User: My target is a putative phage protein of the HK97 gp10 family from Lancefieldella rimae, possibly just one domain of it.

Target: MSIDVTLDADDFTAKLTDLQELRVDTAIKRTVNEVAEDLRNITPRRTGELVGSIRQSVSKSEGEVGFTSEYAPHVEYGHRQNVGQYVPKLGKRLKAPFVEGQHFFSREMEATRRVLKKRIQDLLREGGM

Starting minibinder: MKLLRPNPAKGPGFWRIPSFGDDDEEALEVRREFLEEFGDVMSGEQREASEARIRRLERRVARARQ

Predicted complex (target, then binder):
């Protein structure tokens, strides 16, 4: 072939960056799917509304995971209640003015942060030799 | 790492995990944070590519603000 092909150094560098970003994006998408699955296993199941409100979305540019239920902040962070009020479904009177949060989502996201960091580190080490 | 952050615009208890390729201003911020977080495990070639992408995004953001 006698055709001179001049590669633009900036264009070649951009293509290398795009390949690495694709691998990172793939790791993020896998992580979002794994988080959603983990959440289905660990989410408190009092009424089913909370676990049933788990939504995930993976687009070209981002992953999302979360709950659409208005109960999620209360279960995660805690909530106030009326001390001494009888709750027939529990068969007891409420003893504390504040129900401590379970922090299941924060704990899951912290574990997810560590997993994602390691996956990205491994990808960078693999790609850079 | 700021890549795992709340997204209250979607509703209570919603979190997002942004990646590269969002709008240019967000993508620029994410890439800067990525370089800061992972720069020490990058090869020289990987670091140079990342910095070059950041420079291109800086130029695009500057032009868009005109």
């Amino acid at each position: 072939m006698s055709i001179d092909v001049t590669l633009d150094a900036d264009d070649f560098t951009a293509k290398l960056t795009d390949l690495q970003e694709l691998r990172v994006d793939t790791a993020i998408k896998r992580t979002v799917n794994e988080v959603a699955e983990d959440l289905r296993n660990i989410t408190p199941r009092r009424t089913g509304e909370l676990v049933g409100s788990i939504r995930q979305s993976v687009s070209k540019s981002e992953g999302e995971v979360g709950f659409t239920s208005e109960y999620a902040p209360h279960v995660e962070y805690g909530h106030r209640q009326n001390v001494g009020q009888y709750v027939p479904k529990l068969g007891k009177r409420l003893k504390a003015p504040f129900v401590e949060g379970q922090h299941f989502f924060s704990r899951e996201m912290e574990a997810t942060r560590r997993v994602l960091k390691k996956r990205i580190q491994d990808l960078l080490r693999e790609g850079g030799m | 790492m700021k890549l795992l952050r709340p997204n209250p615009a979607k509703g209570p208890g919603f979190w997002r995990i942004p990646s590269f390729g969002d709008d240019d201003e967000e993508a620029l911020e994410v890439r800067r944070e990525f370089l800061e977080e992972f720069g020490d495990v990058m090869s020289g070639e990987q670091r140079e590519a990342s910095e070059a992408r950041i420079r291109r995004l800086e130029r695009r953001v500057a032009r868009a603000r005109q």

Where does the binder sit?

Reply: Its strand pairs with the target's strand around G63 to F67, while its loops and two helices meet target helices carrying T17, V24, F105 and L124. Every structure and effect here is computed, not measured. Edits always name binder residues, and each mutant is compared with the baseline, the best design so far.

User: What does I17L/D22T do? In the strand, I17 touches target I28 and pairs with G63; loop residue D22 hydrogen-bonds to target S61, near the like-charged E62.

Reply: The pair is predicted to be tolerated, without gain, so the baseline stays. L17 keeps the pairing and adds target V32. T22 removes the charge but only grazes S61, and binder R16 loses its salt bridge to target E62. Gains and losses may cancel.

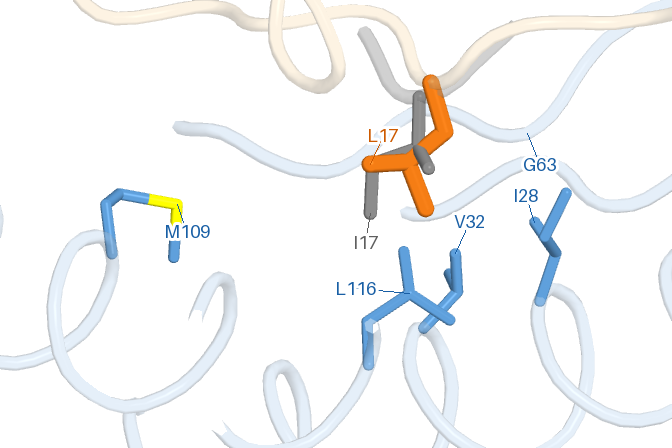
I17L near target I28, V32 and G63, with the old side chain gray, the new one orange and target residues blue. These views use one predicted model apiece and draw its polar contacts as dashes; only those that persist from model to model count as bonds in the text.

User: And W15L? This strand tryptophan pairs with target V65 and rests against F105 and M109.

Reply: The prediction is neutral, and W15 stays. Leucine keeps the same partners, suggesting that a smaller hydrophobic side chain suffices here.

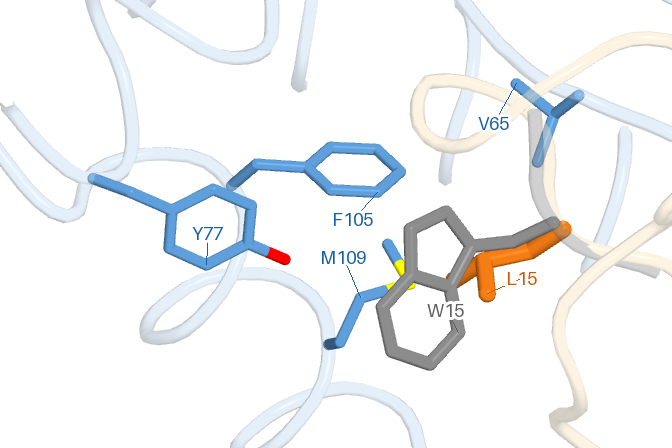
W15L with target V65, F105 and M109.

User: What about G13L/F20I, both in loops? G13 makes a backbone hydrogen bond with target F67, and F20 touches target E21 and V24.

Reply: This mutant is predicted to be advantageous and becomes the baseline. L13 keeps the backbone bond and reaches target A72, E76, Y77 and F105. I20 retains V24 and bonds to target S61 through its backbone. Covering an aromatic patch that glycine leaves bare plausibly helps, though neither edit is isolated.

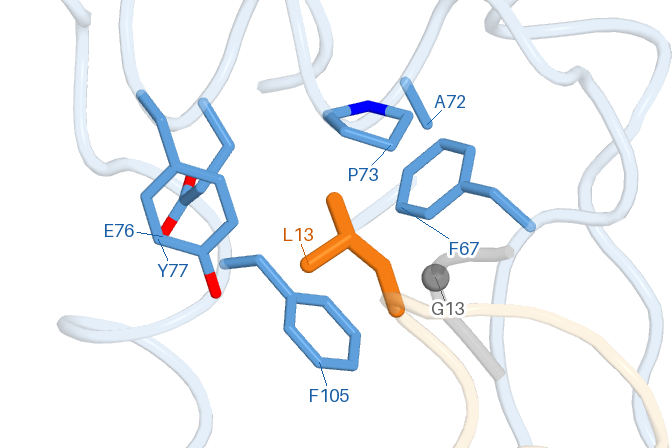
G13L with target F67, A72, E76, Y77 and F105.

User: How does F14W fare? F14, in the strand, lies across target R55 and E64 to F67.

Reply: It is predicted to be tolerated, no more, and is not kept. The larger ring covers the same residues, which may be why little changes.

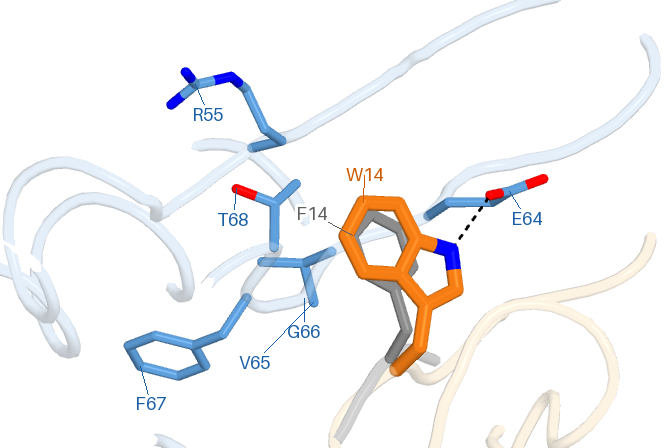
F14W with target R55 and E64 to T68.

User: What happens with E29P/E37R in the first helix? E29 has no lasting target contact, and E37 forms a salt bridge with target K117.

Reply: The predicted damage is severe, leaving no reliable binding arrangement. Proline may disrupt the helix, and arginine would put like charges together. Either could be responsible.

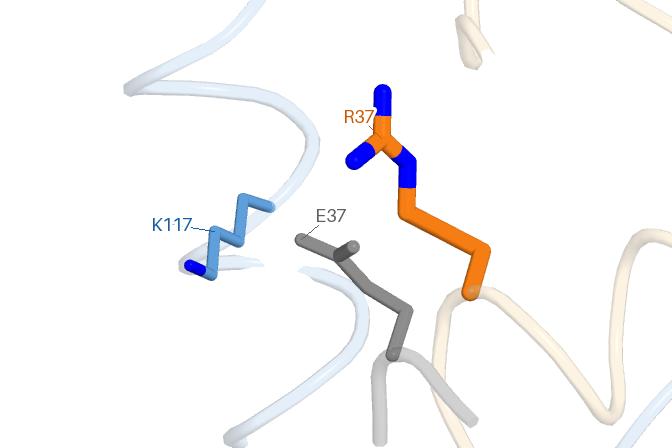
E37R with target K117.

User: And F38L? F38, in that same helix, nestles against target K117, I120, Q121 and L124.

Reply: This edit is predicted to be highly damaging: the binder can no longer be placed with confidence. Leucine is hydrophobic too, so the ring's size or flat shape probably matters.

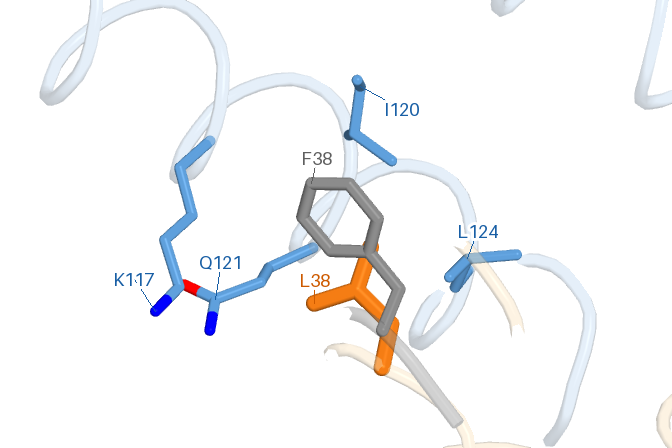
F38L with target K117, I120, Q121 and L124.

User: What of L13F/F38Q/R56W/R59E? L13 covers the target's Y77 patch and F38 its L124 patch. In the second helix, R56 grazes target D11 and A14, and R59 grazes D10.

Reply: Together they are predicted to be very damaging, with no dependable pose. Losing the F38 ring could suffice, so this says little about the other edits.

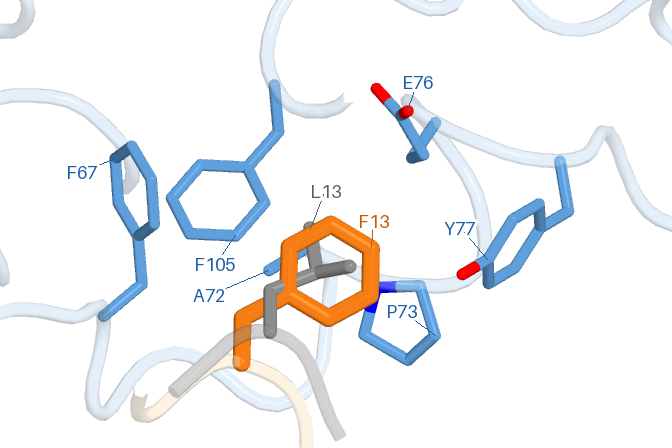
L13F with target F67, A72, Y77 and F105.

User: What does I17L do alone? In this baseline, I17 touches target I28 and L116 and pairs with G63.

Reply: Here it is predicted to be damaging, so isoleucine stays. Leucine keeps those partners, leaving the loss unexplained by contacts. The earlier neutral result includes D22T and a different baseline, so context may matter.

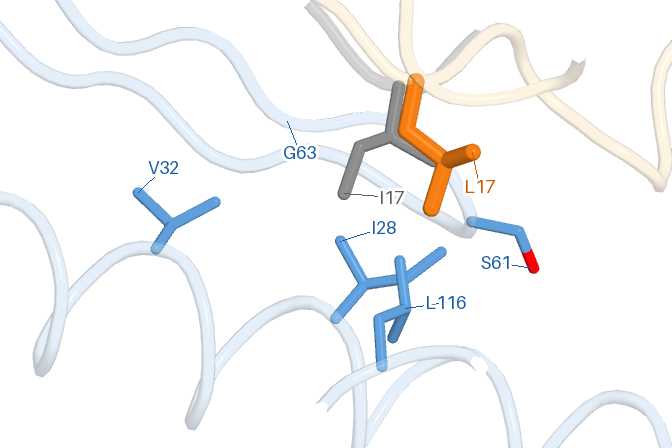
I17L with target I28, G63 and L116.

User: How about L13F/G21S/R31Y/F34M? L13 sits on the target's Y77 patch, and loop residue G21 has no regular partner. In the first helix, R31 forms a salt bridge with target E21, and F34 touches target I120 and L124.

Reply: The set is predicted to be damaging. F13 adds target P73, S21 bonds to the backbone of target K60, and Y31 hydrogen-bonds to E21. M34, however, trades its partners for target V24. The lost salt bridge or aromatic packing may outweigh the additions.

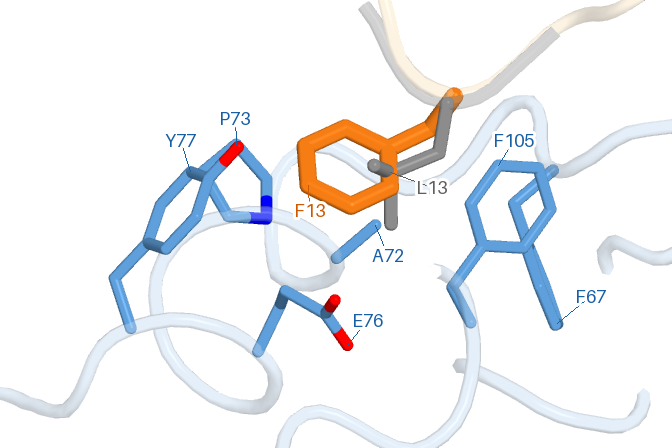
L13F with target A72, P73, Y77 and F105.

User: And P12N/F38L/A49I/R56A? Loop residue P12 touches target P73, and F38 the L124 patch. In the second helix, A49 touches target T13, while R56 skims D11 and A14.

Reply: Heavy damage is predicted, and no trustworthy complex emerges. F38L does that alone, so the other edits cannot be judged.

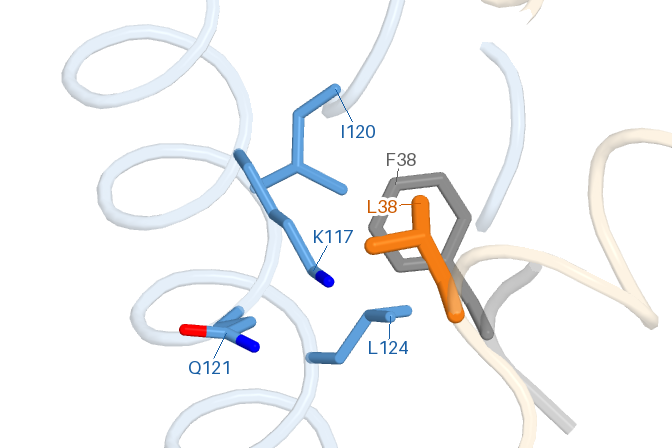
F38L with target K117, I120, Q121 and L124.

User: What does N7K do? N7, in the opening loop, hydrogen-bonds to target E64.

Reply: It is predicted to be damaging. Although lysine could pair with glutamate, K7 finds no stable partner, and binder F14 loses target R55. The shorter asparagine probably fits this spot better.

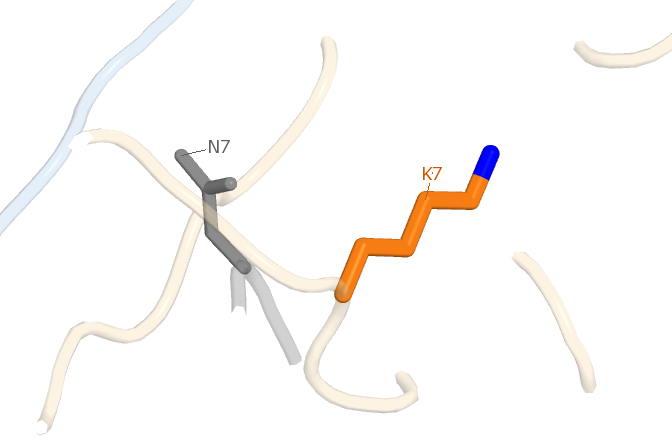
N7K, with the old binder laid onto the new pose and no target residue close enough to draw.

User: What about F14W/V41D/E45R/Q46F? F14 lies over the target strand, and V41, ending the first helix, touches target Q121 and L124. In the second helix, E45 has no consistent contact, while Q46 touches target L124 and bonds to its backbone.

Reply: This combination is predicted to be strongly advantageous and becomes the baseline. F46 spans target T17, Q20, E21 and L124, and W14 adds a hydrogen bond to the backbone of target F67. D41 keeps valine's partners, and R45 just brushes target T13. Since F14W alone is neutral, the ring at 46 bridging two target helices is a plausible contributor, but nothing isolates it.

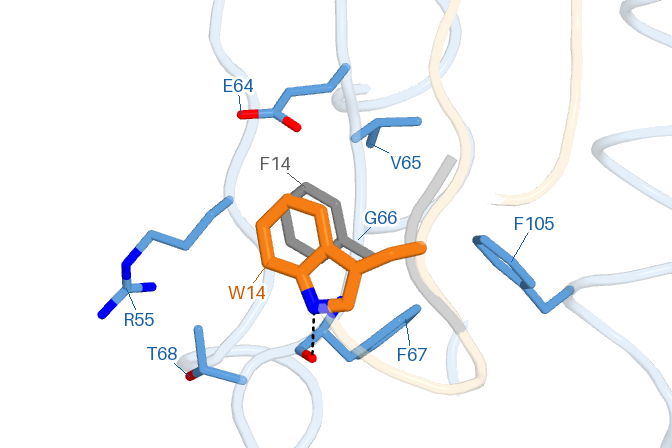
F14W with target R55, E64 to T68 and F105.

User: And R16G/F38M/R45S/A49Y? R16, in the strand, forms a salt bridge with target E62, and F38 covers the L124 patch. R45 brushes target T13, and A49 touches T17.

Reply: The result is predicted to be severely damaging, and the binder shifts position. G16 loses the salt bridge, and M38 keeps only target Q121 and L124. S45 grazes target D18, while Y49 hydrogen-bonds to E21. Thinner packing at 38 and a floppier strand are both possible causes.

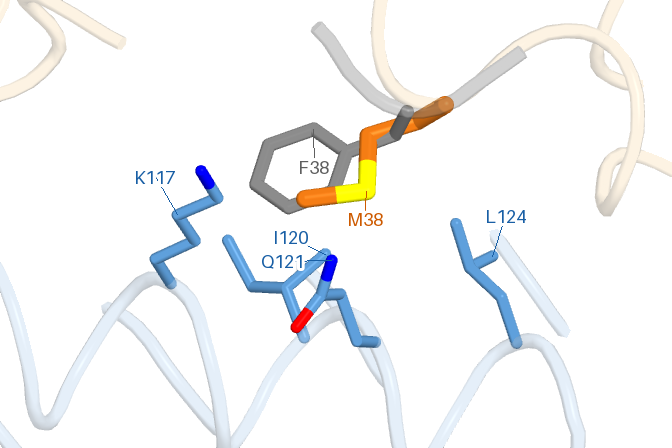
F38M with target K117, I120, Q121 and L124.

User: How does F38L fare on this baseline? F38 still meets target K117, I120, Q121 and L124.

Reply: Again it is predicted to be very damaging. This time the binder docks, and leucine reaches the same residues, but binder I20 loses its backbone bond to target D25. Touching the same neighbours apparently does not mean filling the space as well.

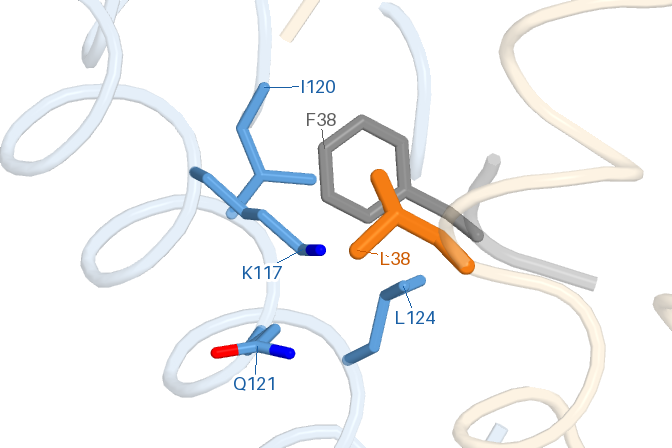
F38L with target K117, I120, Q121 and L124.

User: What about L13Q/W14H/W15D/A49Q? L13 covers the target's Y77 patch, W14 its strand, and W15 its F105, M109 and R113. A49 touches target T17.

Reply: A large damaging effect is predicted, without any credible pose. Polar or charged groups replace a run of hydrophobic side chains, probably making this surface costly to bury.

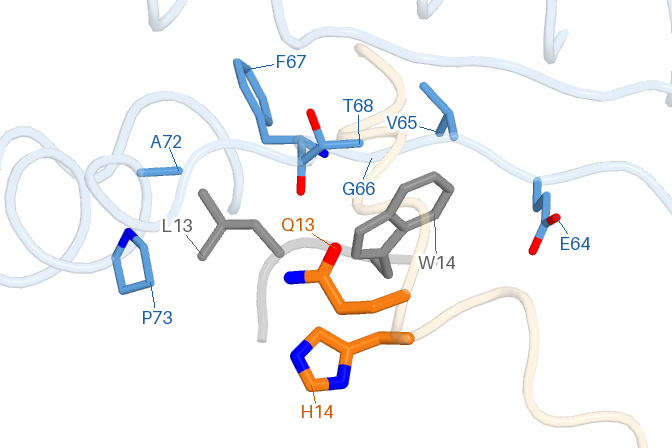
W14H and L13Q near target E64 to T68, with the mutant laid onto the earlier design's pose.

User: And L13A/W15I/I17A/F38L? L13 and W15 flank target F105, I17 touches target I28, G63 and L116, and F38 covers the L124 patch.

Reply: These edits are predicted to be highly damaging, and the binder's placement becomes uncertain. All shrink hydrophobic side chains, which likely leaves gaps, but F38L is already very costly alone.

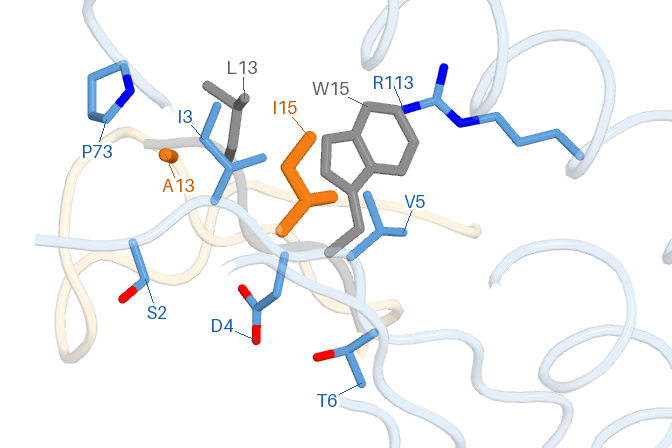
L13A and W15I with target S2 to T6, P73 and R113.

User: What does L4N/M42Q do? Both are in loops: L4 touches target T112 and R113, with a backbone bond to the latter, while M42 has only glancing contact with target L124.

Reply: The pair is predicted to be severely damaging, with no convincing docked structure. Asparagine may loosen the opening loop's hold, or glutamine may unsettle the turn between the binder's helices.

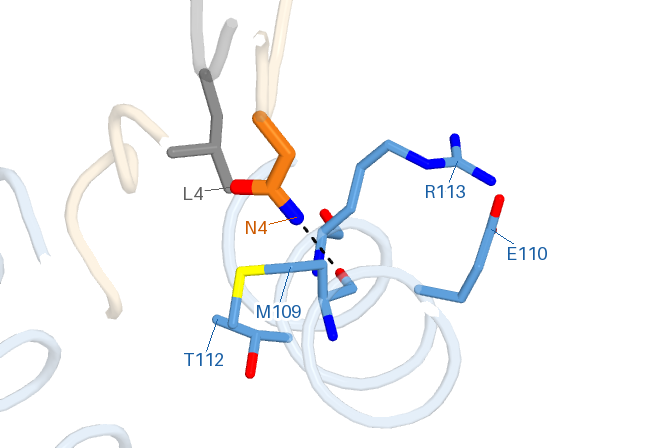
L4N with target M109, T112 and R113.

User: And F38E, at the ring that lies against target K117, I120, Q121 and L124?

Reply: Predictions make it strongly damaging, with no well-defined pose. The nearby lysine apparently cannot compensate for putting a charge against I120 and L124.

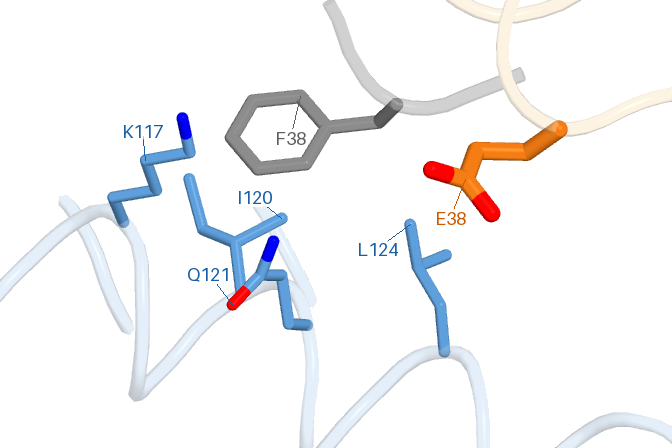
F38E near target K117, I120 and L124, with the mutant laid onto the earlier design's pose.

User: What does W15L do on this baseline? W15 pairs with target V65 and touches F105, M109 and R113.

Reply: Now it is predicted to be advantageous, and it is kept. L15 holds the pairing and packs against target V35, V65 and M109, while binder I17 gains target V32. The smaller side chain may let the strand settle closer. The same edit is neutral on the starting design, so its benefit seems to depend on the other changes.

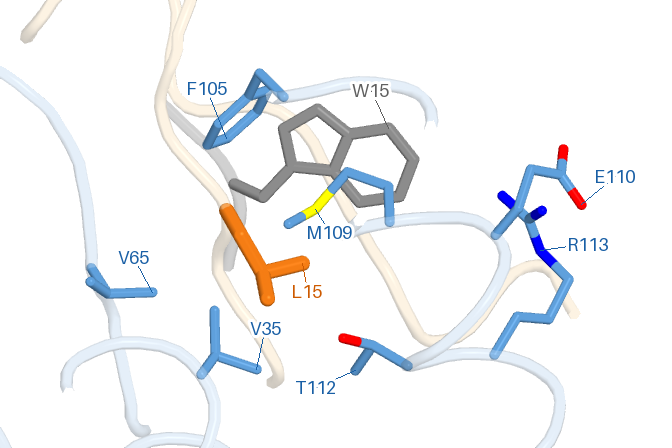
W15L with target V35, V65, F105 and M109.

User: Which design is best overall, and what does this target want?

Reply: The best carries G13L/F14W/W15L/F20I/V41D/E45R/Q46F and is predicted to be far better than the start.

Final design: MKLLRPNPAKGPLWLRIPSIGDDDEEALEVRREFLEEFGDDMSGRFREASEARIRRLERRVARARQ

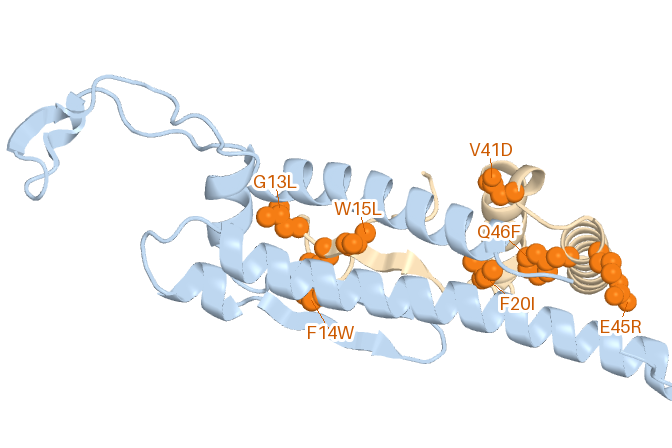
The whole final complex, with the target pale blue, the binder pale orange and side chains that differ from the start as orange spheres.

The predictions favor a binder strand paired with target G63 to F67 and lined with hydrophobic side chains: leucine at 13 against target Y77 and F105, an aromatic at 14, leucine at 15 toward target V35 and M109, and isoleucine at 17 against target I28. The clearest preference is phenylalanine at 38, against target I120 and L124. Phenylalanine at 46 and leucine at 13 also look useful, though each arrives with other edits.

Around this core, the predictions favor binder N7 bonding to target E64. The best design also keeps L4 and F34, and pairs binder R16, R31, E37 and D41 with target E62, E21, K117 and R125 respectively, though none of these is tested alone. Avoid shrinking or charging position 38 and placing lysine at 7. On less direct evidence, also avoid polar residues at 4 or 13 to 15, and proline within the first helix.